The target is a WIYLD domain-containing protein from Andropogoneae.

Target sequence: MPARRPRKGNRRIDAAIDHFGAMGYAARDIRAVVADLLKVYGGPGPDVWRVLEEGSYELVQNRIFEIEEEEKQKQDQQLLLEYHQQQDGQQVEDEPPQVG

Starting nanobody, numbered sequentially along the chain: QVQLQESGGGLVQAGGSLRLSCAASGRTDSINTMGWFRQAPGKEREFVTAINLDDDTPNYADSVKGRFTISRDNAKNTAYLQMNSLKPEDTAVYYCAGKADFGNVRSGRYDYWGQGTQVTVSS

Modelled complex:
């Protein structure tokens, strides 16, 4: 028998999680992104949610891309720091970094 | 650091089934996703499936949907890949992987990798 416990589709956070989950993003990550955007736009409310939902969550998607780029830049900066540490110490044979 | 060890690979006839396991140890609370990738000879490694460790939400590559199922035990240290209706094109080394970063589970970077287990599907 199917359970009649909807993971509330009328709760707006659940709809966002479903949308991005189908694209391969974890619910925890989507909750964090949405929570941050709600704070930026003045807290939860129907007007702010409407803005987040526009264009098939375009604003949320853009924020996700920004976070992914920030993580890539942090990884690049870490590699640069390791390169400078090698120059100050002993020279070590270059090995390509393992980047996914 | 997280260590991953695959098991369960082998030789099976087309249409058959195998179950792969991946045991995780070390700082396993640092990963948010466990995934499976595969690499056939002369090809690039490709995404097969992943499971979110917070809510058990799975993601599958289109080529395995309906045939493969990812799961994990309640202790959250072991992931399983049930492979049914196997085809010769499923022949590959299968790697378990763990993801710690924010990002897409299909295209994003995984931080930890096992040594791989061979799956060979004969016709």

All structures and effects on binding described here come from computational prediction, not measurement.

## Position 101

What does D101T do in the nanobody's CDR3? Predicted binding is improved, and this design becomes the parent sequence. Asp101 hydrogen-bonds to target Gln75, whereas Thr101 only brushes target Asp29. The contacts do not explain the gain, though removing a negative charge near acidic target residues may help.

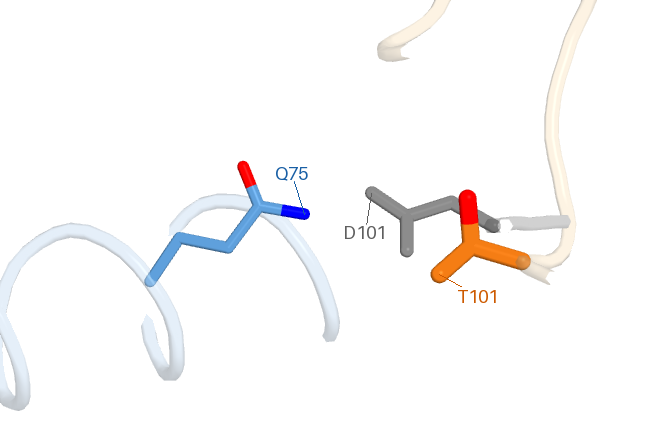
D101T beside target Gln75, with the old side chain gray, the new one orange and target residues blue. The close-ups each come from a single predicted structure, whose polar contacts are dashed; the discussion ignores those that don't recur across predictions.

## Positions 54 and 104

Is there room for two tryptophans, D54W/N104W? The pair is predicted to be strongly deleterious and is discarded. Asp54 in CDR2 forms a salt bridge with target Arg28, while Asn104 in CDR3 hydrogen-bonds to the target's Met23 backbone and rests against Gly24 and Tyr25. The new design cannot be placed reliably, so lost polar bonds and excess bulk both remain possible causes.

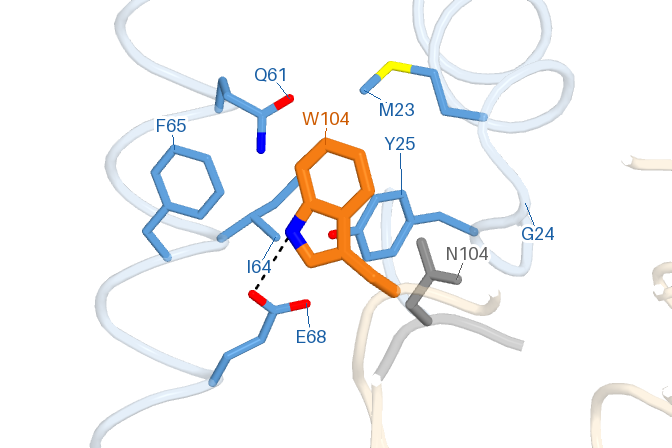
N104W among target residues including Met23, Gly24, Tyr25 and Glu68.

## Positions 52 and 55

How does CDR2 respond to N52W/D55Q? Predicted binding is stronger, and both substitutions are kept. The pose shifts, and where Asn52 met only target Ala26, Trp52 also covers Gly21, Gly24 and Tyr25. Position 55 trades a salt bridge with target Arg5 for a hydrogen bond to the Ala27 backbone. A broad ring plausibly suits the exposed backbone around glycines, although either substitution could contribute.

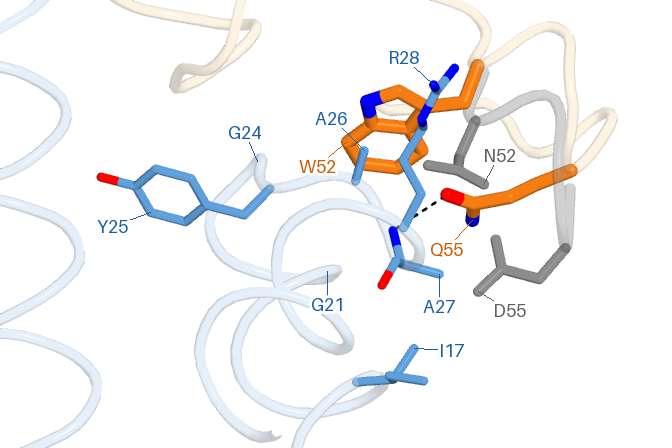
N52W/D55Q with target Gly21, Gly24, Tyr25, Ala26 and Ala27.

## Positions 55 and 102

What follows from Q55T/F102R? Predicted binding is reduced, so the parent sequence stands. Phe102 in CDR3 lies against target Asp29, Val33, Ile64, Ile67 and Glu68. Arg102 retains only Asp29, with a salt bridge, and Thr55 loses the bond to target Ala27. The new charge pair probably cannot repay the lost hydrophobic contact, but the two effects are not separated.

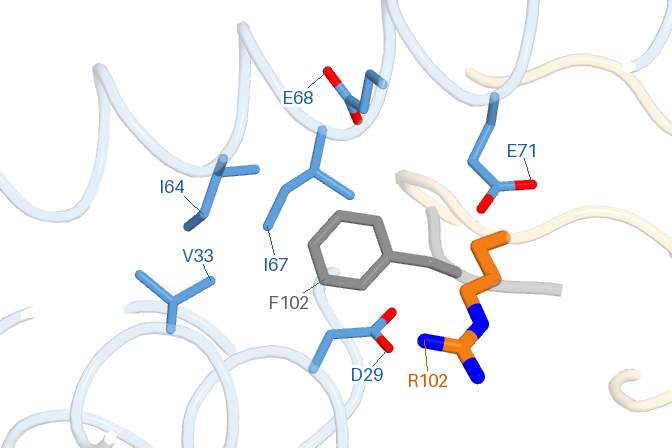
F102R with target Asp29, Val33, Ile64 and Ile67.

## Position 106

Does R106Y in CDR3 matter? It is predicted to be neutral and is not adopted. Arg106 grazes target Met23, while Tyr106 leans on Gly24, apparently an even trade.

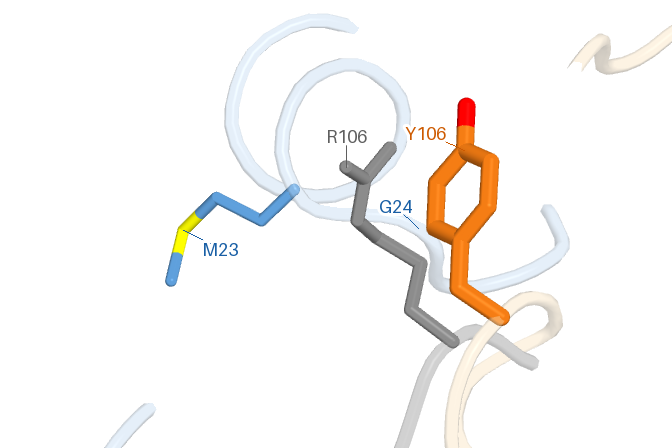
R106Y beside target Met23 and Gly24.

## Positions 33, 104 and 108

What about T33A/N104T/G108L, spanning CDR1 and CDR3? The combination is predicted to stabilize the complex and becomes the parent sequence. Like asparagine, the small, polar Thr104 hydrogen-bonds to the target's Met23 backbone, lies against Gly24 and Tyr25, and bonds through its own backbone to Glu68. Positions 33 and 108 make no lasting target contact before or after.

Elsewhere, Trp52 exchanges packing against target Gly24 for a hydrogen bond to its backbone, and Arg106 settles against target Met23. The loops may be better seated, but no single substitution can take the credit.

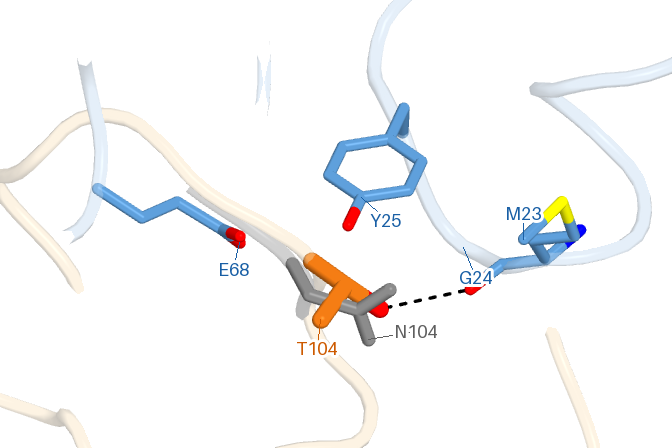
N104T with target Met23, Gly24, Tyr25 and Glu68.

## Positions 56 and 111

Does removing two negative charges, D56G/D111N, have an effect? Predicted binding is unchanged, and neither substitution is kept. Position 56 in CDR2 stays clear of the target, and position 111 in CDR3 only skims target Gln75 either way. Trp52 loses its hydrogen bond to target Gly24 at no evident cost.

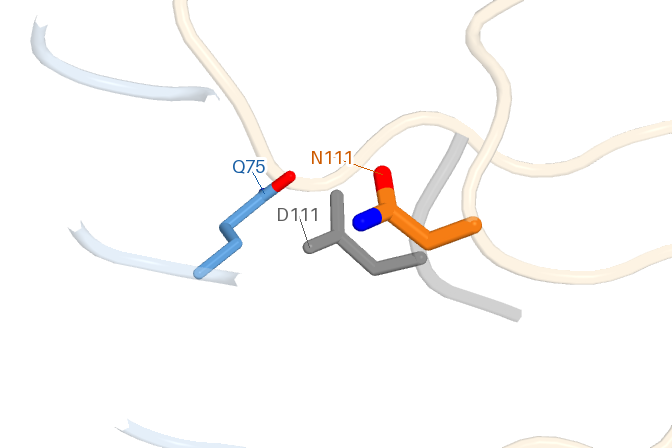
D111N near target Gln75.

## Positions 31 and 55

What happens with I31L/Q55D? The pair is predicted to be neutral, leaving the parent sequence in place. Neither residue at CDR1 position 31 engages the target. Restoring Asp55 gives up the bond to target Ala27, and Trp52 again loses its bond to target Gly24, so both look dispensable.

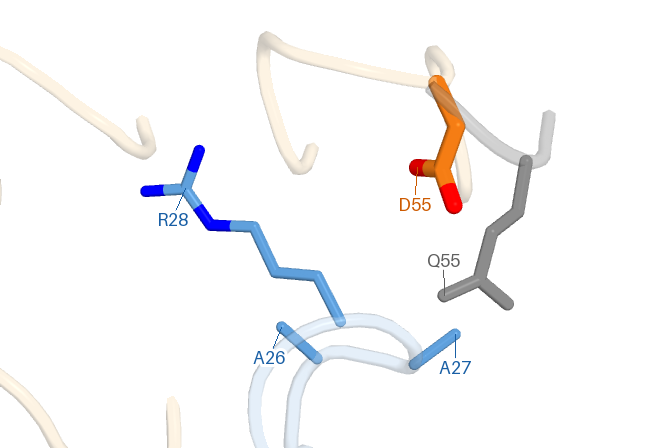
Q55D beside target Ala26, Ala27 and Arg28.

## Position 106 again

Does R106Y behave differently in the current parent sequence? Predicted binding is again unchanged, and arginine stays. Both side chains now rest against target Met23 and Gly24, suggesting that this spot needs no positive charge.

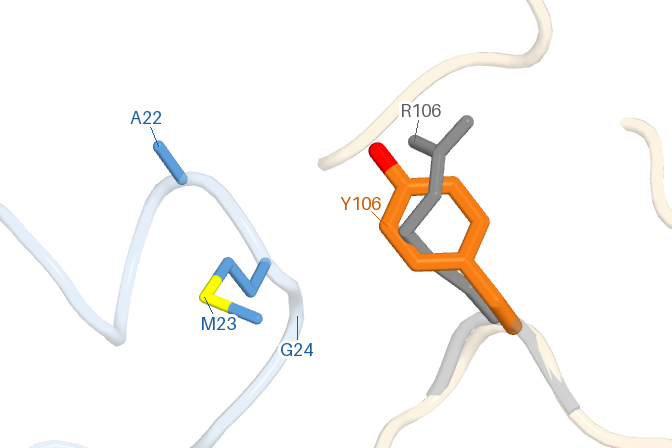
R106Y with target Ala22, Met23 and Gly24.

## Positions 56, 58 and 106

And if two CDR2 substitutions join it, as D56G/P58T/R106Y? The design is predicted to be neutral and is set aside. Positions 56 and 58 have no persistent target contact in either form, and Tyr106 simply takes over arginine's contacts with target Met23 and Gly24.

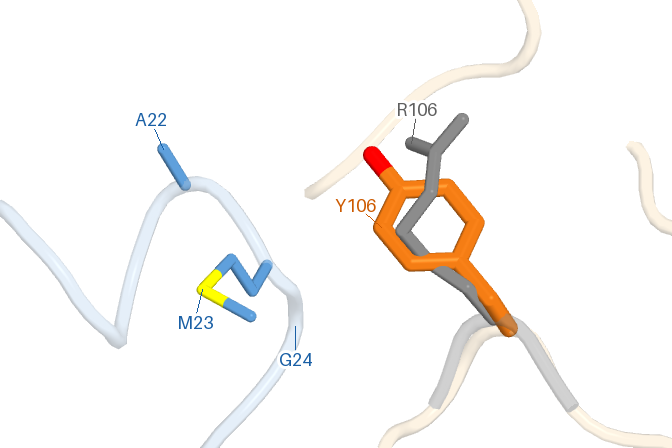
R106Y near target Ala22, Met23 and Gly24.

## Positions 52, 101 and 105

How does W52S/T101L/V105I fare? Predicted binding is much weaker, and the design is dropped. Trp52 engages target Gly24, Tyr25 and Ala26, but Ser52 scarcely reaches Ala26. In CDR3, Ile105 preserves valine's packing and backbone-to-backbone hydrogen bond with target Gly24, and position 101 remains marginal near target Glu71. Losing the ring is the likeliest cause, though it is not tested alone.

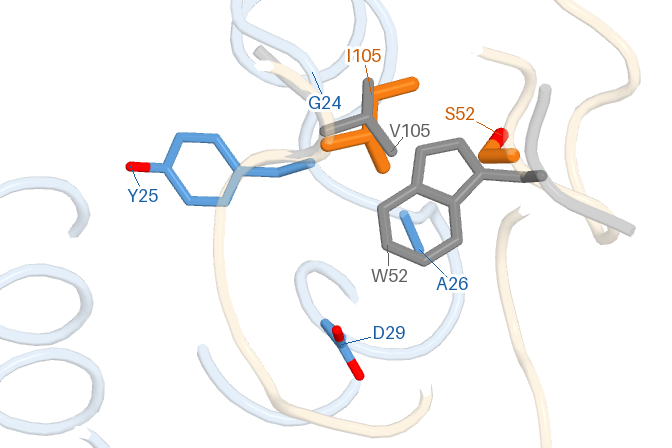
W52S and V105I with target Gly24, Tyr25 and Ala26.

## Positions 31, 32 and 55

What comes of I31L/N32A/Q55D? Predicted binding is unchanged, so nothing is carried forward. Position 31 remains out of contact, and Ala32 in CDR1, like asparagine, only grazes target Arg28. The bonds from position 55 to target Ala27 and from Trp52 to target Gly24 again lapse without apparent penalty.

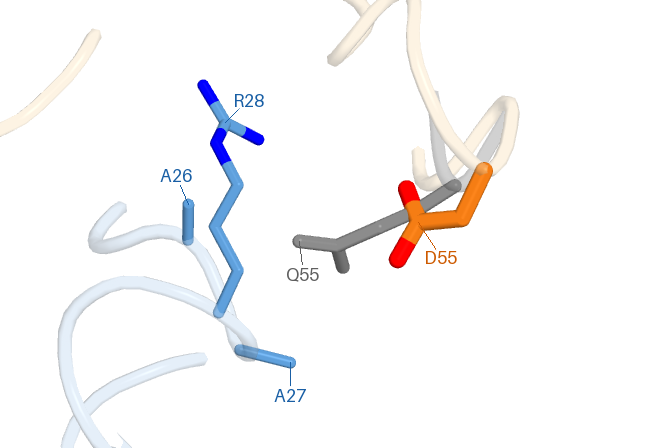
Q55D with target Ala26, Ala27 and Arg28.

## Positions 52 and 102

Can nonaromatic side chains stand in for two rings, as in W52M/F102I? The pair is predicted to destabilize the complex severely and is rejected. Met52 touches target Gly21, Gly24 and Tyr25 but loses Ala26 and the Gly24 hydrogen bond. Ile102 keeps target Asp29, Ile64 and Ile67 but no longer reaches Val33, Glu68 or Glu71.

Nanobody Asn59 also loses its bond to the target's Gly21 backbone, and new contacts from Asn32 and Gln55 evidently do not compensate. Shape seems to matter as well as hydrophobicity.

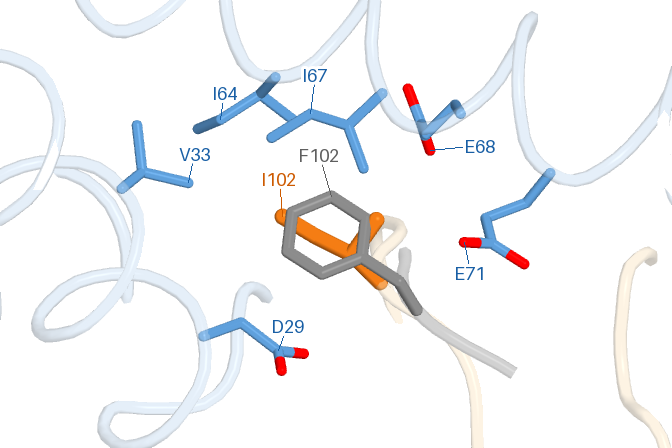
F102I among target Asp29, Val33, Ile64, Ile67, Glu68 and Glu71.

## Position 104

What does T104E do by itself? Predicted binding is sharply reduced, and threonine is retained. Glu104 still meets target Gly24, Tyr25 and Glu68 but loses the hydrogen bond to the Met23 backbone. Asn59 and Arg106 also lose their hold on target Gly21 and Met23, respectively.

Asparagine and threonine can both donate a side-chain hydrogen bond, whereas charged glutamate cannot. That difference, perhaps with repulsion from target Glu68, probably explains the loss.

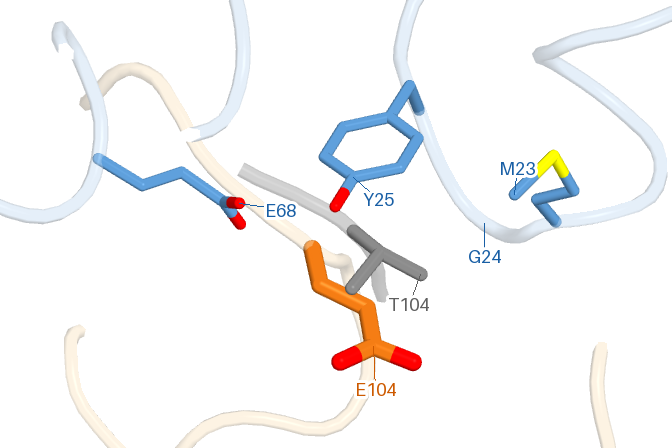
T104E with target Met23, Gly24, Tyr25 and Glu68.

## Positions 32, 59 and 102

How does F102I fare in different company, as N32F/N59Y/F102I? This design is predicted to be neutral and is not adopted. Ile102 again misses target Val33 and Glu71 but keeps Glu68. Phe32 makes fuller contact with target Arg28, while Tyr59 in CDR2 keeps the bond to target Gly21, loses that to Ala22 and adds contact with Gly24. Either these rings offset a loss at 102, or the earlier decline owed more to replacing Trp52.

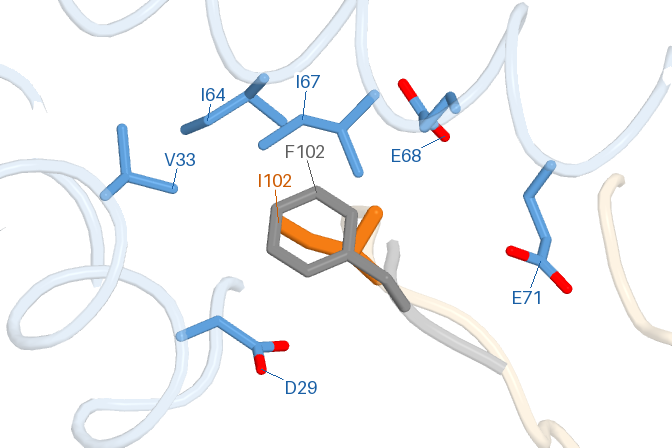
F102I with target Asp29, Val33, Ile64, Ile67 and Glu68.

## Positions 102 and 103

What is the effect of F102L/G103R in CDR3? It is predicted to be highly deleterious, and the parent sequence is kept. No trustworthy binding arrangement emerges. Gly103 sits close to target Gly24, Tyr25, Asp29 and Glu68, so arginine may not fit. Leucine also replaces the ring that faces target Val33, Ile64 and Ile67, and could share the blame.

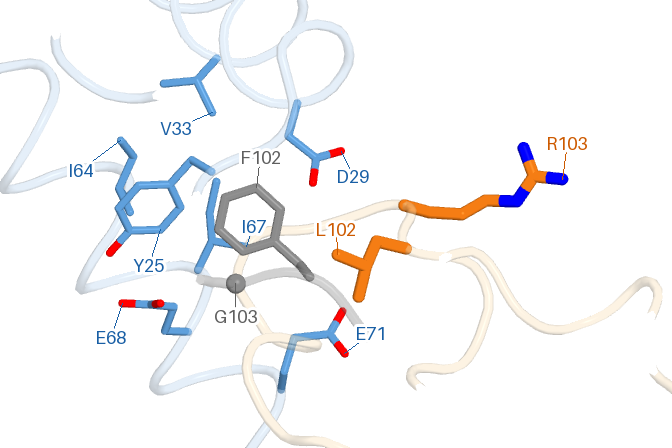
F102L/G103R laid onto the parent sequence's pose, with target Tyr25, Asp29, Ile64 and Glu68.

## Position 55

What does Q55D do alone? Predicted binding is unchanged, and glutamine remains. The hydrogen bonds from position 55 to target Ala27 and from Trp52 to target Gly24 both disappear. Since reverting this position costs nothing detectable, the earlier gain from N52W/D55Q probably came mainly from tryptophan.

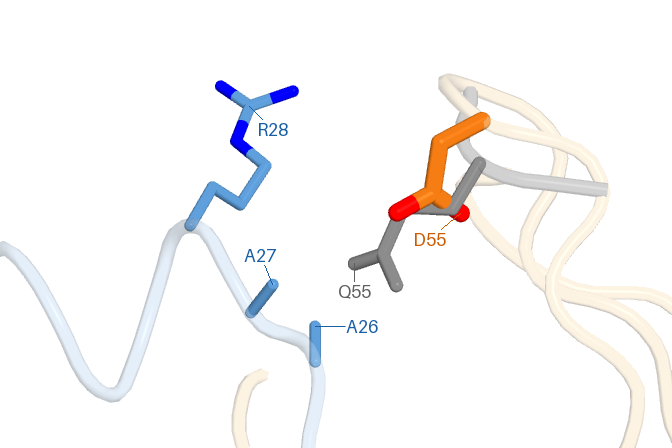
Q55D next to target Ala26, Ala27 and Arg28.

## What the predictions favor

The best design carries T33A/N52W/D55Q/D101T/N104T/G108L. Its interface is modelled with confidence, and its predicted binding is much stronger than that of the starting nanobody.

Final sequence: QVQLQESGGGLVQAGGSLRLSCAASGRTDSINAMGWFRQAPGKEREFVTAIWLDQDTPNYADSVKGRFTISRDNAKNTAYLQMNSLKPEDTAVYYCAGKATFGTVRSLRYDYWGQGTQVTVSS

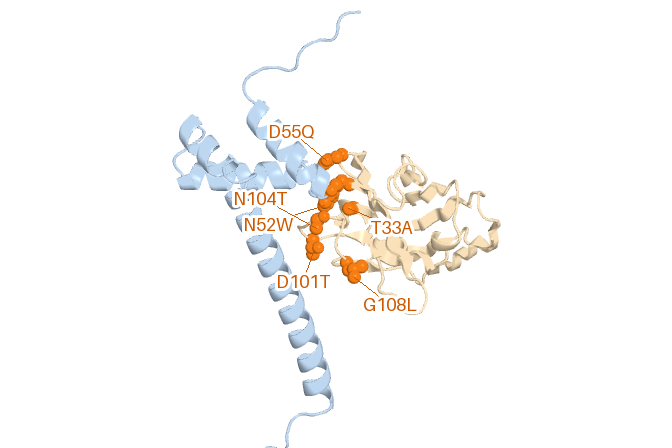
The final complex, with the target pale blue, the nanobody pale orange and side chains that differ from the start as orange spheres.

So what does this target want? The predictions favor a binder that closely covers the target's Gly24–Ala26 loop and the neighboring helices. That means a broad aromatic side chain at nanobody position 52 and a small, uncharged hydrogen-bond donor at 104, facing the target's Met23 backbone. Position 102 favors a hydrophobic residue against target Val33, Ile64 and Ile67, with phenylalanine reaching furthest. At 101, threonine is preferred to aspartate.

Supporting contacts come from Asp54 pairing with target Arg28, Asn59 and Val105 bonding to the target's backbone, and Arg109 resting against target Lys72. Positions 31, 32, 55, 56, 58, 106 and 111 appear tolerant of several changes tried. The clearest thing to avoid is glutamate at 104. On evidence from combined substitutions, the predictions also disfavor shrinking Trp52, placing arginine at 102 or 103, and introducing tryptophans at 54 and 104 together.